# Shaping a helical minibinder against NusB

The target was the transcription antitermination protein NusB from Acetobacter.

Target sequence: MAVQTHTPQRPRTAARLAAVQALFQIDQNADFADEVIQQFIIYRFNAEQAQLSYEEGCVPSPDVQLFDSVVKKALLHRGRITELLKETLPETWPVERLDPVLRALFMASMGELLENSIPAPVLINEYMDIAHGFFSGDEPKLVNGVLDTITTKLQADTKGHNAD

Starting design, 67 residues: SEDEDEEVERLRERARRLFRIAFAGLRNASSPEERVEAYLLYFDGISLALSAGFSFEEIRELADEFA

The predicted pose of the binder on its target:
């Protein structure tokens, strides 16, 4: 049985990585959000994915719906995300001085945390994995600590409204 | 298979090339646009390696060679 090592191993992880990249690009030029999203869907997810999604034996693409959702949630909640991040980051690390990839990673992850659509530990682990792809230093520890703190704040806020 | 192993190795070498260029770009960038381009090449390297089945730890090892 042949192993398809060129098959996307983690389509949801690939979608989140792409969302971080899109938010990085939007951060550099905020007025082009829709064009950045379209660019990823048409060109960066490769032509095969743009044409086919059901064919047996095709390499599964990044989850395009998850990608779109993550980027849009981050943009929808941009003001609140920035506020929470400023409250949570060490005073010596203003948001504007963060590595721009790290800032984009927080935008994506915190947008998803505000949605509360999957368990926070699962989400945090996904974004820590992505951080490990970019950073050799203490940045993944920062990601874990900040997202864990924000998760705790959000759980306290939603306790009084959650019917489930 | 030999074809699958050759493809994985080809993808590894492409990712390594992207990381080499990206880190050189980050060290040498003289404009914001050049810095952004270097970051985008780094994203491409990570995405390519991920699609080839590498773990993020393996991806970091590939990238760290050029850091």
């Amino acid at each position: 049985m042949a192993v398809q090592t060129h098959t996307p191993q983690r389509p949801r992880t690939a979608a989140r990585l792409a969302a971080v990249q899109a938010l990085f690009q939007i951060d550099q030029n905020a007025d082009f959000a829709d064009e950045v999203i379209q660019q990823f869907i048409i060109y960066r997810f490769n032509a095969e994915q743009a044409q086919l999604s059901y064919e047996e034996g095709c390499v599964p693409s990044p989850d395009v719906q998850l990608f779109d959702s993550v980027v849009k949630k981050a943009l929808l909640h941009r003001g609140r995300i920035t506020e929470l991040l400023k409250e949570t980051l060490p005073e010596t690390w203003p948001v504007e001085r963060l590595d721009p990839v790290l800032r984009a990673l927080f935008m994506a992850s915190m947008g998803e945390l505000l949605e509360n659509s999957i368990p926070a530990p699962v989400l945090i682990n996904e974004y820590m994995d992505i951080a490990h792809g970019f950073f050799s230093g203490d940045e993944p520890k920062l990601v874990n600590g900040v997202l864990d703190t924000i998760t705790t704040k959000l759980q306290a806020d939603t306790k009084g409204h959650n019917a489930d | 298979s030999e074809d699958e192993d050759e493809e994985v190795e080809r993808l590894r070498e492409r990712a390594r090339r992207l990381f080499r260029i990206a880190f050189a770009g980050l060290r040498n960038a003289s404009s914001p646009e050049e810095r952004v381009e270097a970051y985008l090449l780094y994203f491409d390297g990570i995405s390519l390696a991920l699609s080839a089945g590498f773990s993020f730890e393996e991806i970091r090892e590939l990238a760290d060679e050029f850091a």

All structures here were computed, and every effect on binding is an estimate that no experiment has checked.

The binder met the target mainly through its second helix. Binder V36, Y39 and L40 gathered around target F24, while binder F43 lay against target L17, V20, Q21, F24, V101 and F134. Binder Y42 hydrogen-bonded to the backbone of target G133 and F134, and binder D44 formed a salt bridge with target R44. From the third helix, binder F56 reached target T13, D129 and I130, while the first helix touched the target's N-terminal tail. This design served as the current lead until a variant outperformed it.

## 1. Positions 52 and 60

Changing A to N at position 52 and R to W at position 60 likely made a much looser binder than the current lead. N52, on helix 2, reached target V3, whereas alanine had no lasting partner. On helix 3, W60 met target G133 in place of S136, and the binder repositioned. Neither change could be blamed individually.

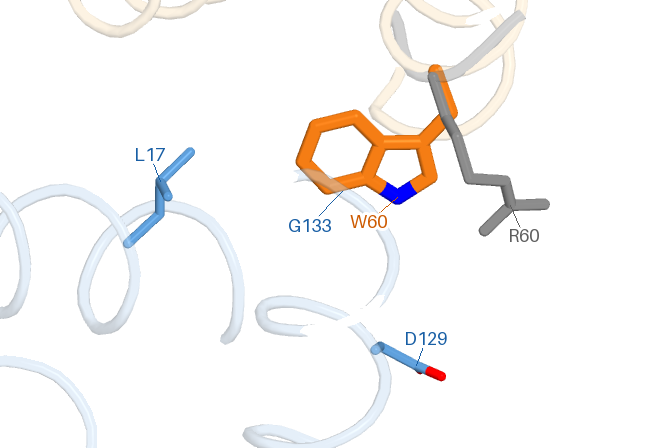
R to W at position 60 near target L17, D129 and G133, with the old binder overlaid on the new pose, the old side chain gray, the new one orange and target residues blue. These views use one predicted model apiece and draw its polar contacts as dashes; the text follows the consensus of the predictions, so the two can differ.

## 2. Position 40

The binder bearing L to Y at position 40 was predicted to engage the target less tightly. Tyrosine kept target F24 and Q25 and hydrogen-bonded to N29, but lost Q21. The new bond apparently did not make up for leucine's fit.

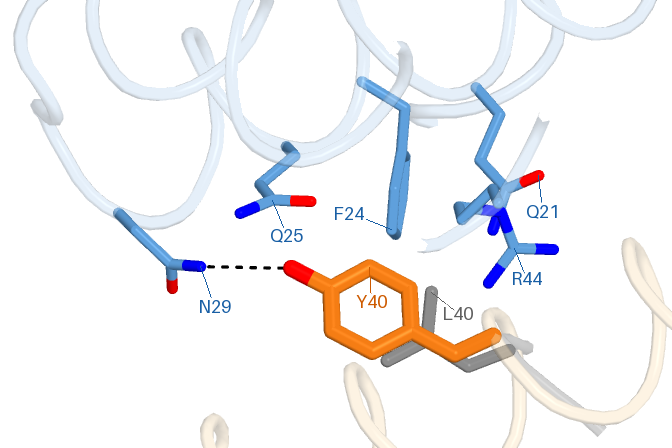
L to Y at position 40, with target Q21, F24, Q25 and N29.

## 3. Position 60

With R to H at position 60, modeled affinity fell. Histidine added target F134 and F135 to arginine's contact with S136, while binder Y42 lost its bond to the F134 backbone. Touching more residues did not ensure a better design.

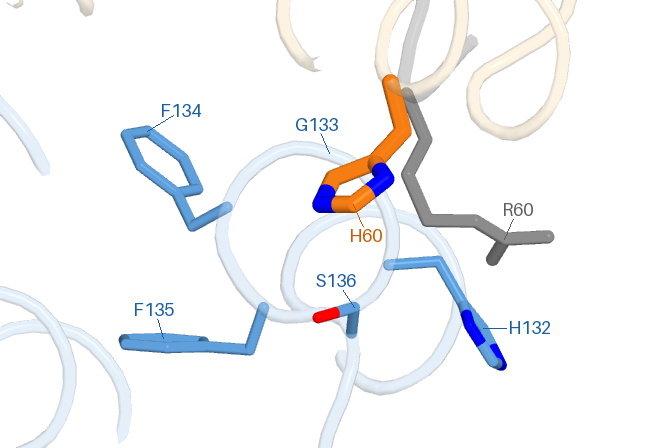
R to H at position 60, with target F134, F135 and S136.

## 4. Position 56

Swapping F to N at position 56 gave a far weaker binder in the prediction. The variant could not be placed reliably on the target. Small, polar asparagine probably could not replace the broad ring that had covered target T13, D129 and I130.

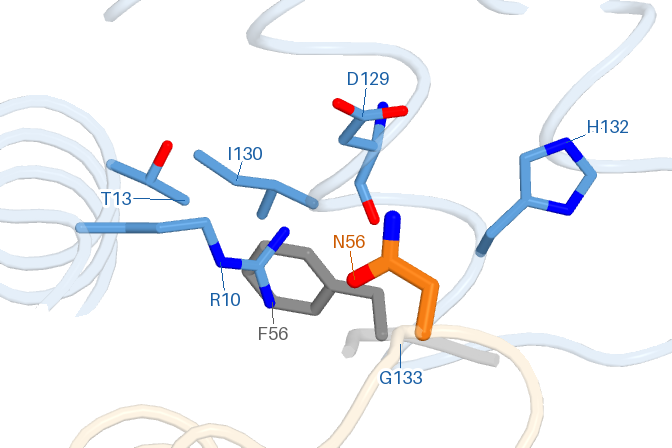
F to N at position 56, with target T13, D129 and I130.

## 5. Position 40

Predicted affinity went down with T to replace L at position 40. Threonine only grazed target Q21 and gave up F24 and Q25. The binder moved, and its Y39 left target P100. With tyrosine also having failed, the site seemed to suit a medium-sized aliphatic side chain.

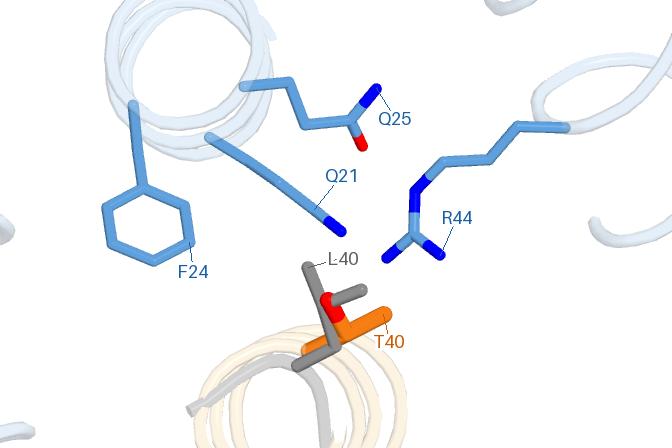
L to T at position 40, with target Q21, F24 and Q25.

## 6. Positions 8 and 56

V to Q at position 8, with F to R at position 56, likely loosened binding greatly. On helix 1, Q8 brushed target T7 where valine had rested against T5. R56 hydrogen-bonded to target N125 and formed a salt bridge with D129, but left T13 and I130 as the binder shifted. These polar bonds did not rescue the pair.

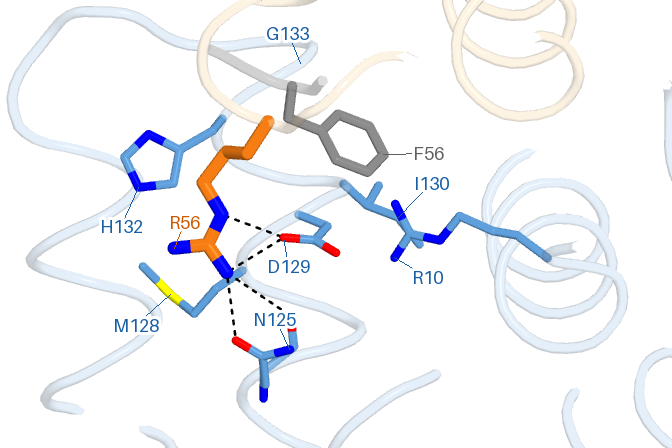
F to R at position 56, with target N125, D129 and I130.

## 7. Position 52

The binder carrying A to T at position 52 was expected to hold the target less tightly. Neither residue made a persistent target contact. Binder F56 gained target G133 and binder Y42 lost its bond to F134, but the contacts offered no clear explanation.

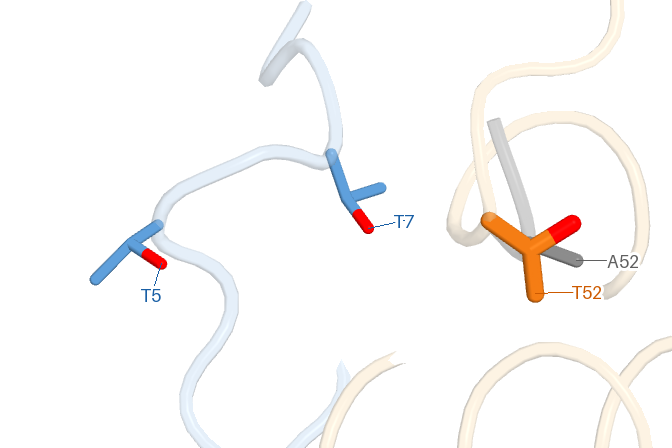
A to T at position 52, with target T5 and T7.

## 8. Position 39

With Y to Q at position 39, computed affinity rose, and this variant became the current lead. Glutamine kept target F24 and V101 while giving up P100 and the hydrogen bond to D99. Binder Y42 again lost its bond to F134, but binder D44 gained one to target Q21. The slimmer side chain may have let helix 2 settle more favorably.

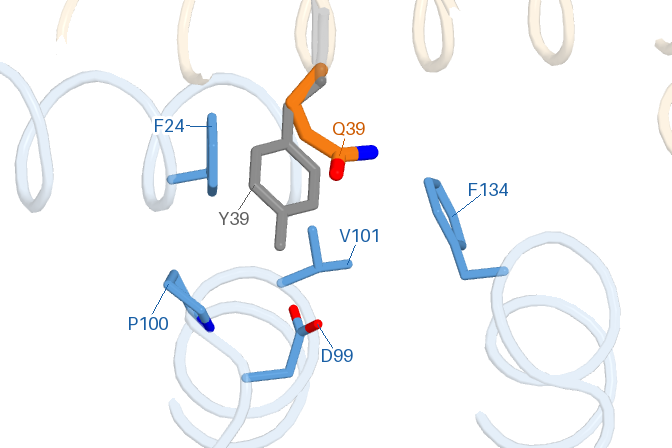
Y to Q at position 39, with target F24, D99, P100 and V101.

## 9. Positions 50 and 52

Swapping L to R at position 50 and A to G at position 52 left a weaker predicted binder than the current lead, which now carried Q39. Near the end of helix 2, R50 traded leucine's contacts with target R10, T13 and A14 for hydrogen bonds to Q9. G52 skimmed target H6. Lost nonpolar packing or glycine's tendency to destabilize helices could have been responsible.

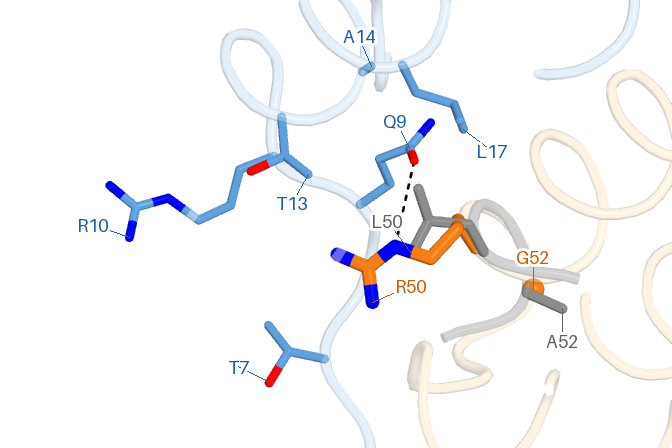
L to R at position 50 and A to G at position 52, with target Q9, R10, T13 and A14.

## 10. Position 43

Predicted affinity dropped sharply for F to V at position 43. Valine retained target L17, Q21 and F134 but lost V20, F24 and V101, and binder D44 lost its bond to Q21. Valine was probably too short to fill this largely hydrophobic site.

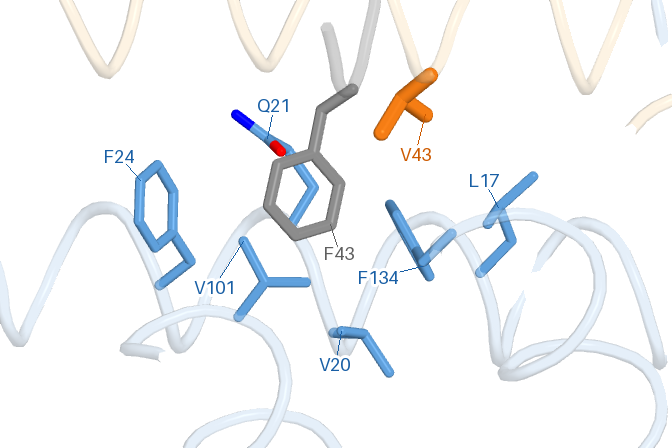
F to V at position 43, with target L17, V20, F24 and V101.

## 11. Position 56

F to V at position 56 likely made a far looser binder. The binder shifted, and valine touched target D129 and H132, leaving T13, I130 and G133. Being nonpolar was apparently insufficient without the ring's reach.

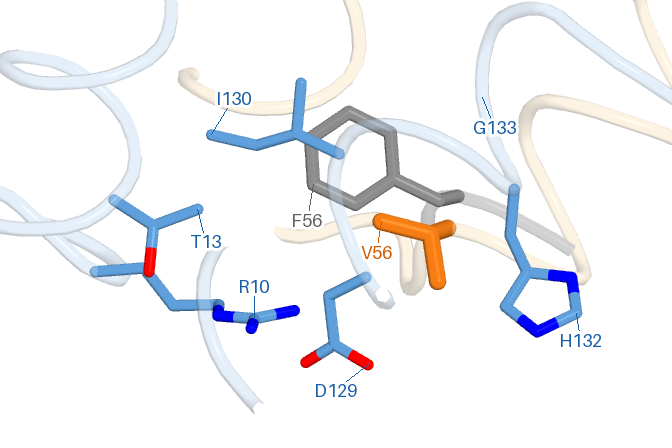
F to V at position 56, with target T13, D129, I130 and H132.

## 12. Position 43

The binder bearing F to L at position 43 engaged the target much less tightly in the model. Leucine reached target Q21, V101 and F134 but missed L17, V20 and F24. Even this larger aliphatic residue seemed unable to span the site as a flat ring did.

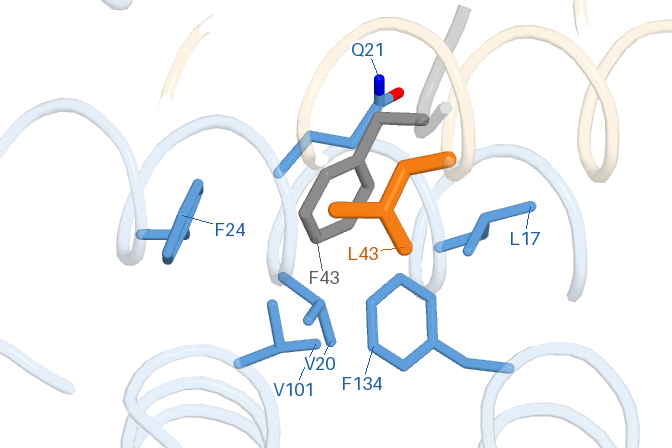
F to L at position 43, with target L17, V20, F24 and F134.

## 13. Positions 4 and 43

With E to I at position 4 and F to H at position 43, expected affinity fell steeply. On helix 1, I4 lost glutamate's faint contact with target T5 and H6. H43 kept target Q21, F24 and F134 but lost L17, V20 and V101, and the binder moved. The smaller, more polar ring was the likelier cause, though it was not tested alone.

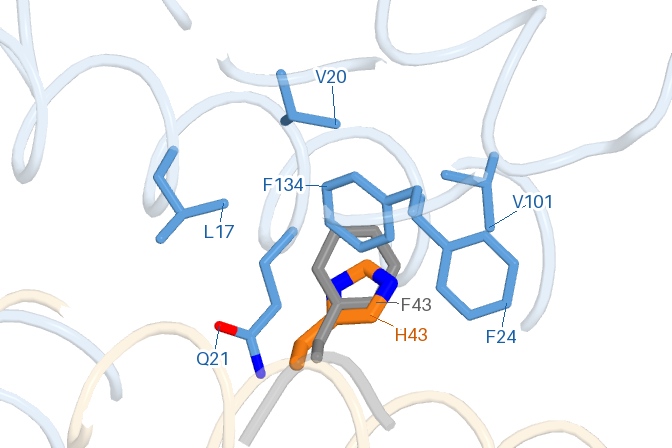
F to H at position 43, with target L17, V20, F24 and V101.

## 14. Positions 39 and 60

After swapping Q to H at position 39 and R to K at position 60, predicted binding was about that of the current lead, which was retained. H39 preserved the contacts with target F24 and V101. K60 lay against target G133, F134 and F135, whereas arginine had only skimmed H132 and F135.

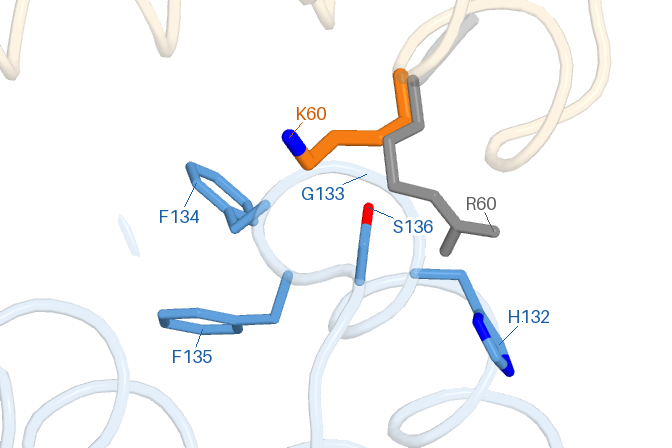
R to K at position 60, with target G133, F134 and F135.

## 15. Position 36

Predicted affinity stayed about the same for V to I at position 36, so valine remained. Isoleucine kept target Q28 and lost F24, suggesting that this position had some latitude.

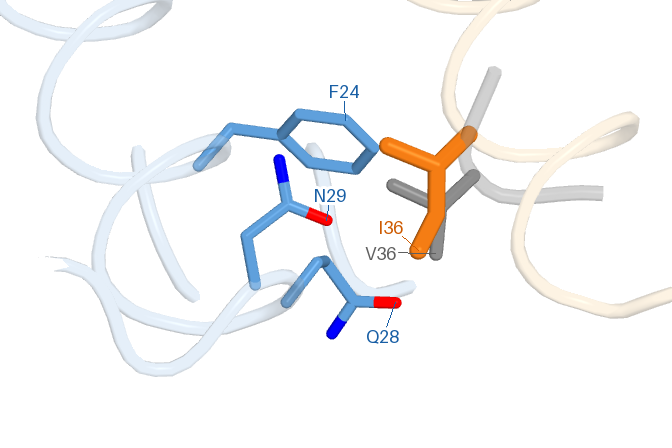
V to I at position 36, with target F24 and Q28.

## 16. Positions 50 and 60

L to M at position 50, with R to L at position 60, likely left binding neither tighter nor looser. M50 preserved the nonpolar contacts with target R10, T13 and A14 and added a backbone hydrogen bond to R10. L60 met target G133 and S136. With no net benefit, the pair was not carried forward.

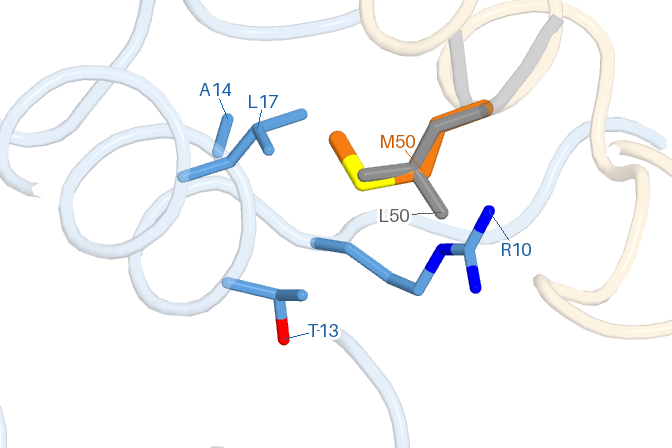
L to M at position 50, with target R10, T13 and A14.

## 17. Position 43

The binder bearing F to K at position 43 was predicted to engage far less tightly. No dependable binding arrangement emerged. Burying lysine's charge among target L17, V20, F24 and F134 would probably have been costly.

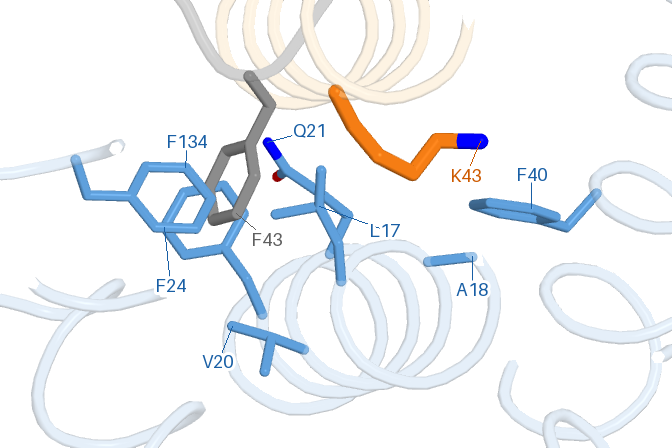
F to K at position 43, with target L17, V20, F24 and F134.

## 18. Positions 46 and 54

With I to T at position 46 and F to L at position 54, modeled affinity rose, and both changes entered the current lead. On helix 2, T46 kept target L17 and F134 but released G133. Loop position 54 had no lasting target contact before or after. The binder resettled, bringing its F56 against target L17 and its R60 against H132 and G133. The smaller side chains may have let helix 3 approach, but neither earned the credit alone.

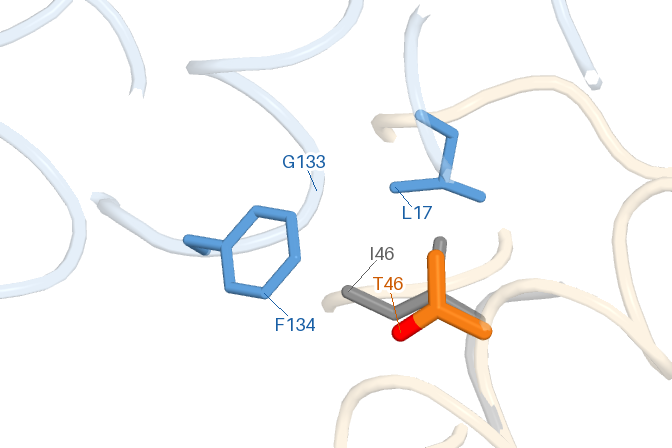
I to T at position 46, with target L17, G133 and F134.

## What the predictions favored

The best design combined Q39, T46 and L54, and its predicted binding was far better than the start's, with a confidently modeled interface.

Final design: SEDEDEEVERLRERARRLFRIAFAGLRNASSPEERVEAQLLYFDGTSLALSAGLSFEEIRELADEFA

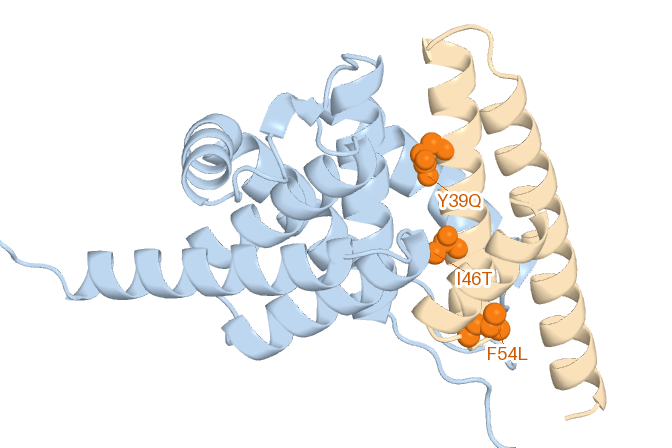
The final complex, with the target pale blue, the binder pale orange and side chains that differ from the start as orange spheres.

Above all, the predictions favored phenylalanine at two binder positions. F43 filled the site bounded by target L17, V20, F24, V101 and F134, and F56 covered target T13, L17 and the stretch around I130. Every variant replacing either fared much worse.

Around these anchors, they favored leucine at binder position 40, against target F24 and Q25, and leucine or perhaps methionine at 50, against target T13 and A14. Glutamine was preferred to tyrosine at 39, and T46 and L54 were supported as a pair. Position 36 accepted valine or isoleucine, while 60 tolerated lysine or leucine in paired changes. Binder Y42, D44 and R60 supplied polar bonds in the final model, though the first two were never varied.

The changes to avoid were smaller, polar or charged residues at the anchors, tyrosine or threonine at 40, histidine at 60, threonine at 52, and new hydrogen bonds bought at the expense of well-fitted nonpolar packing.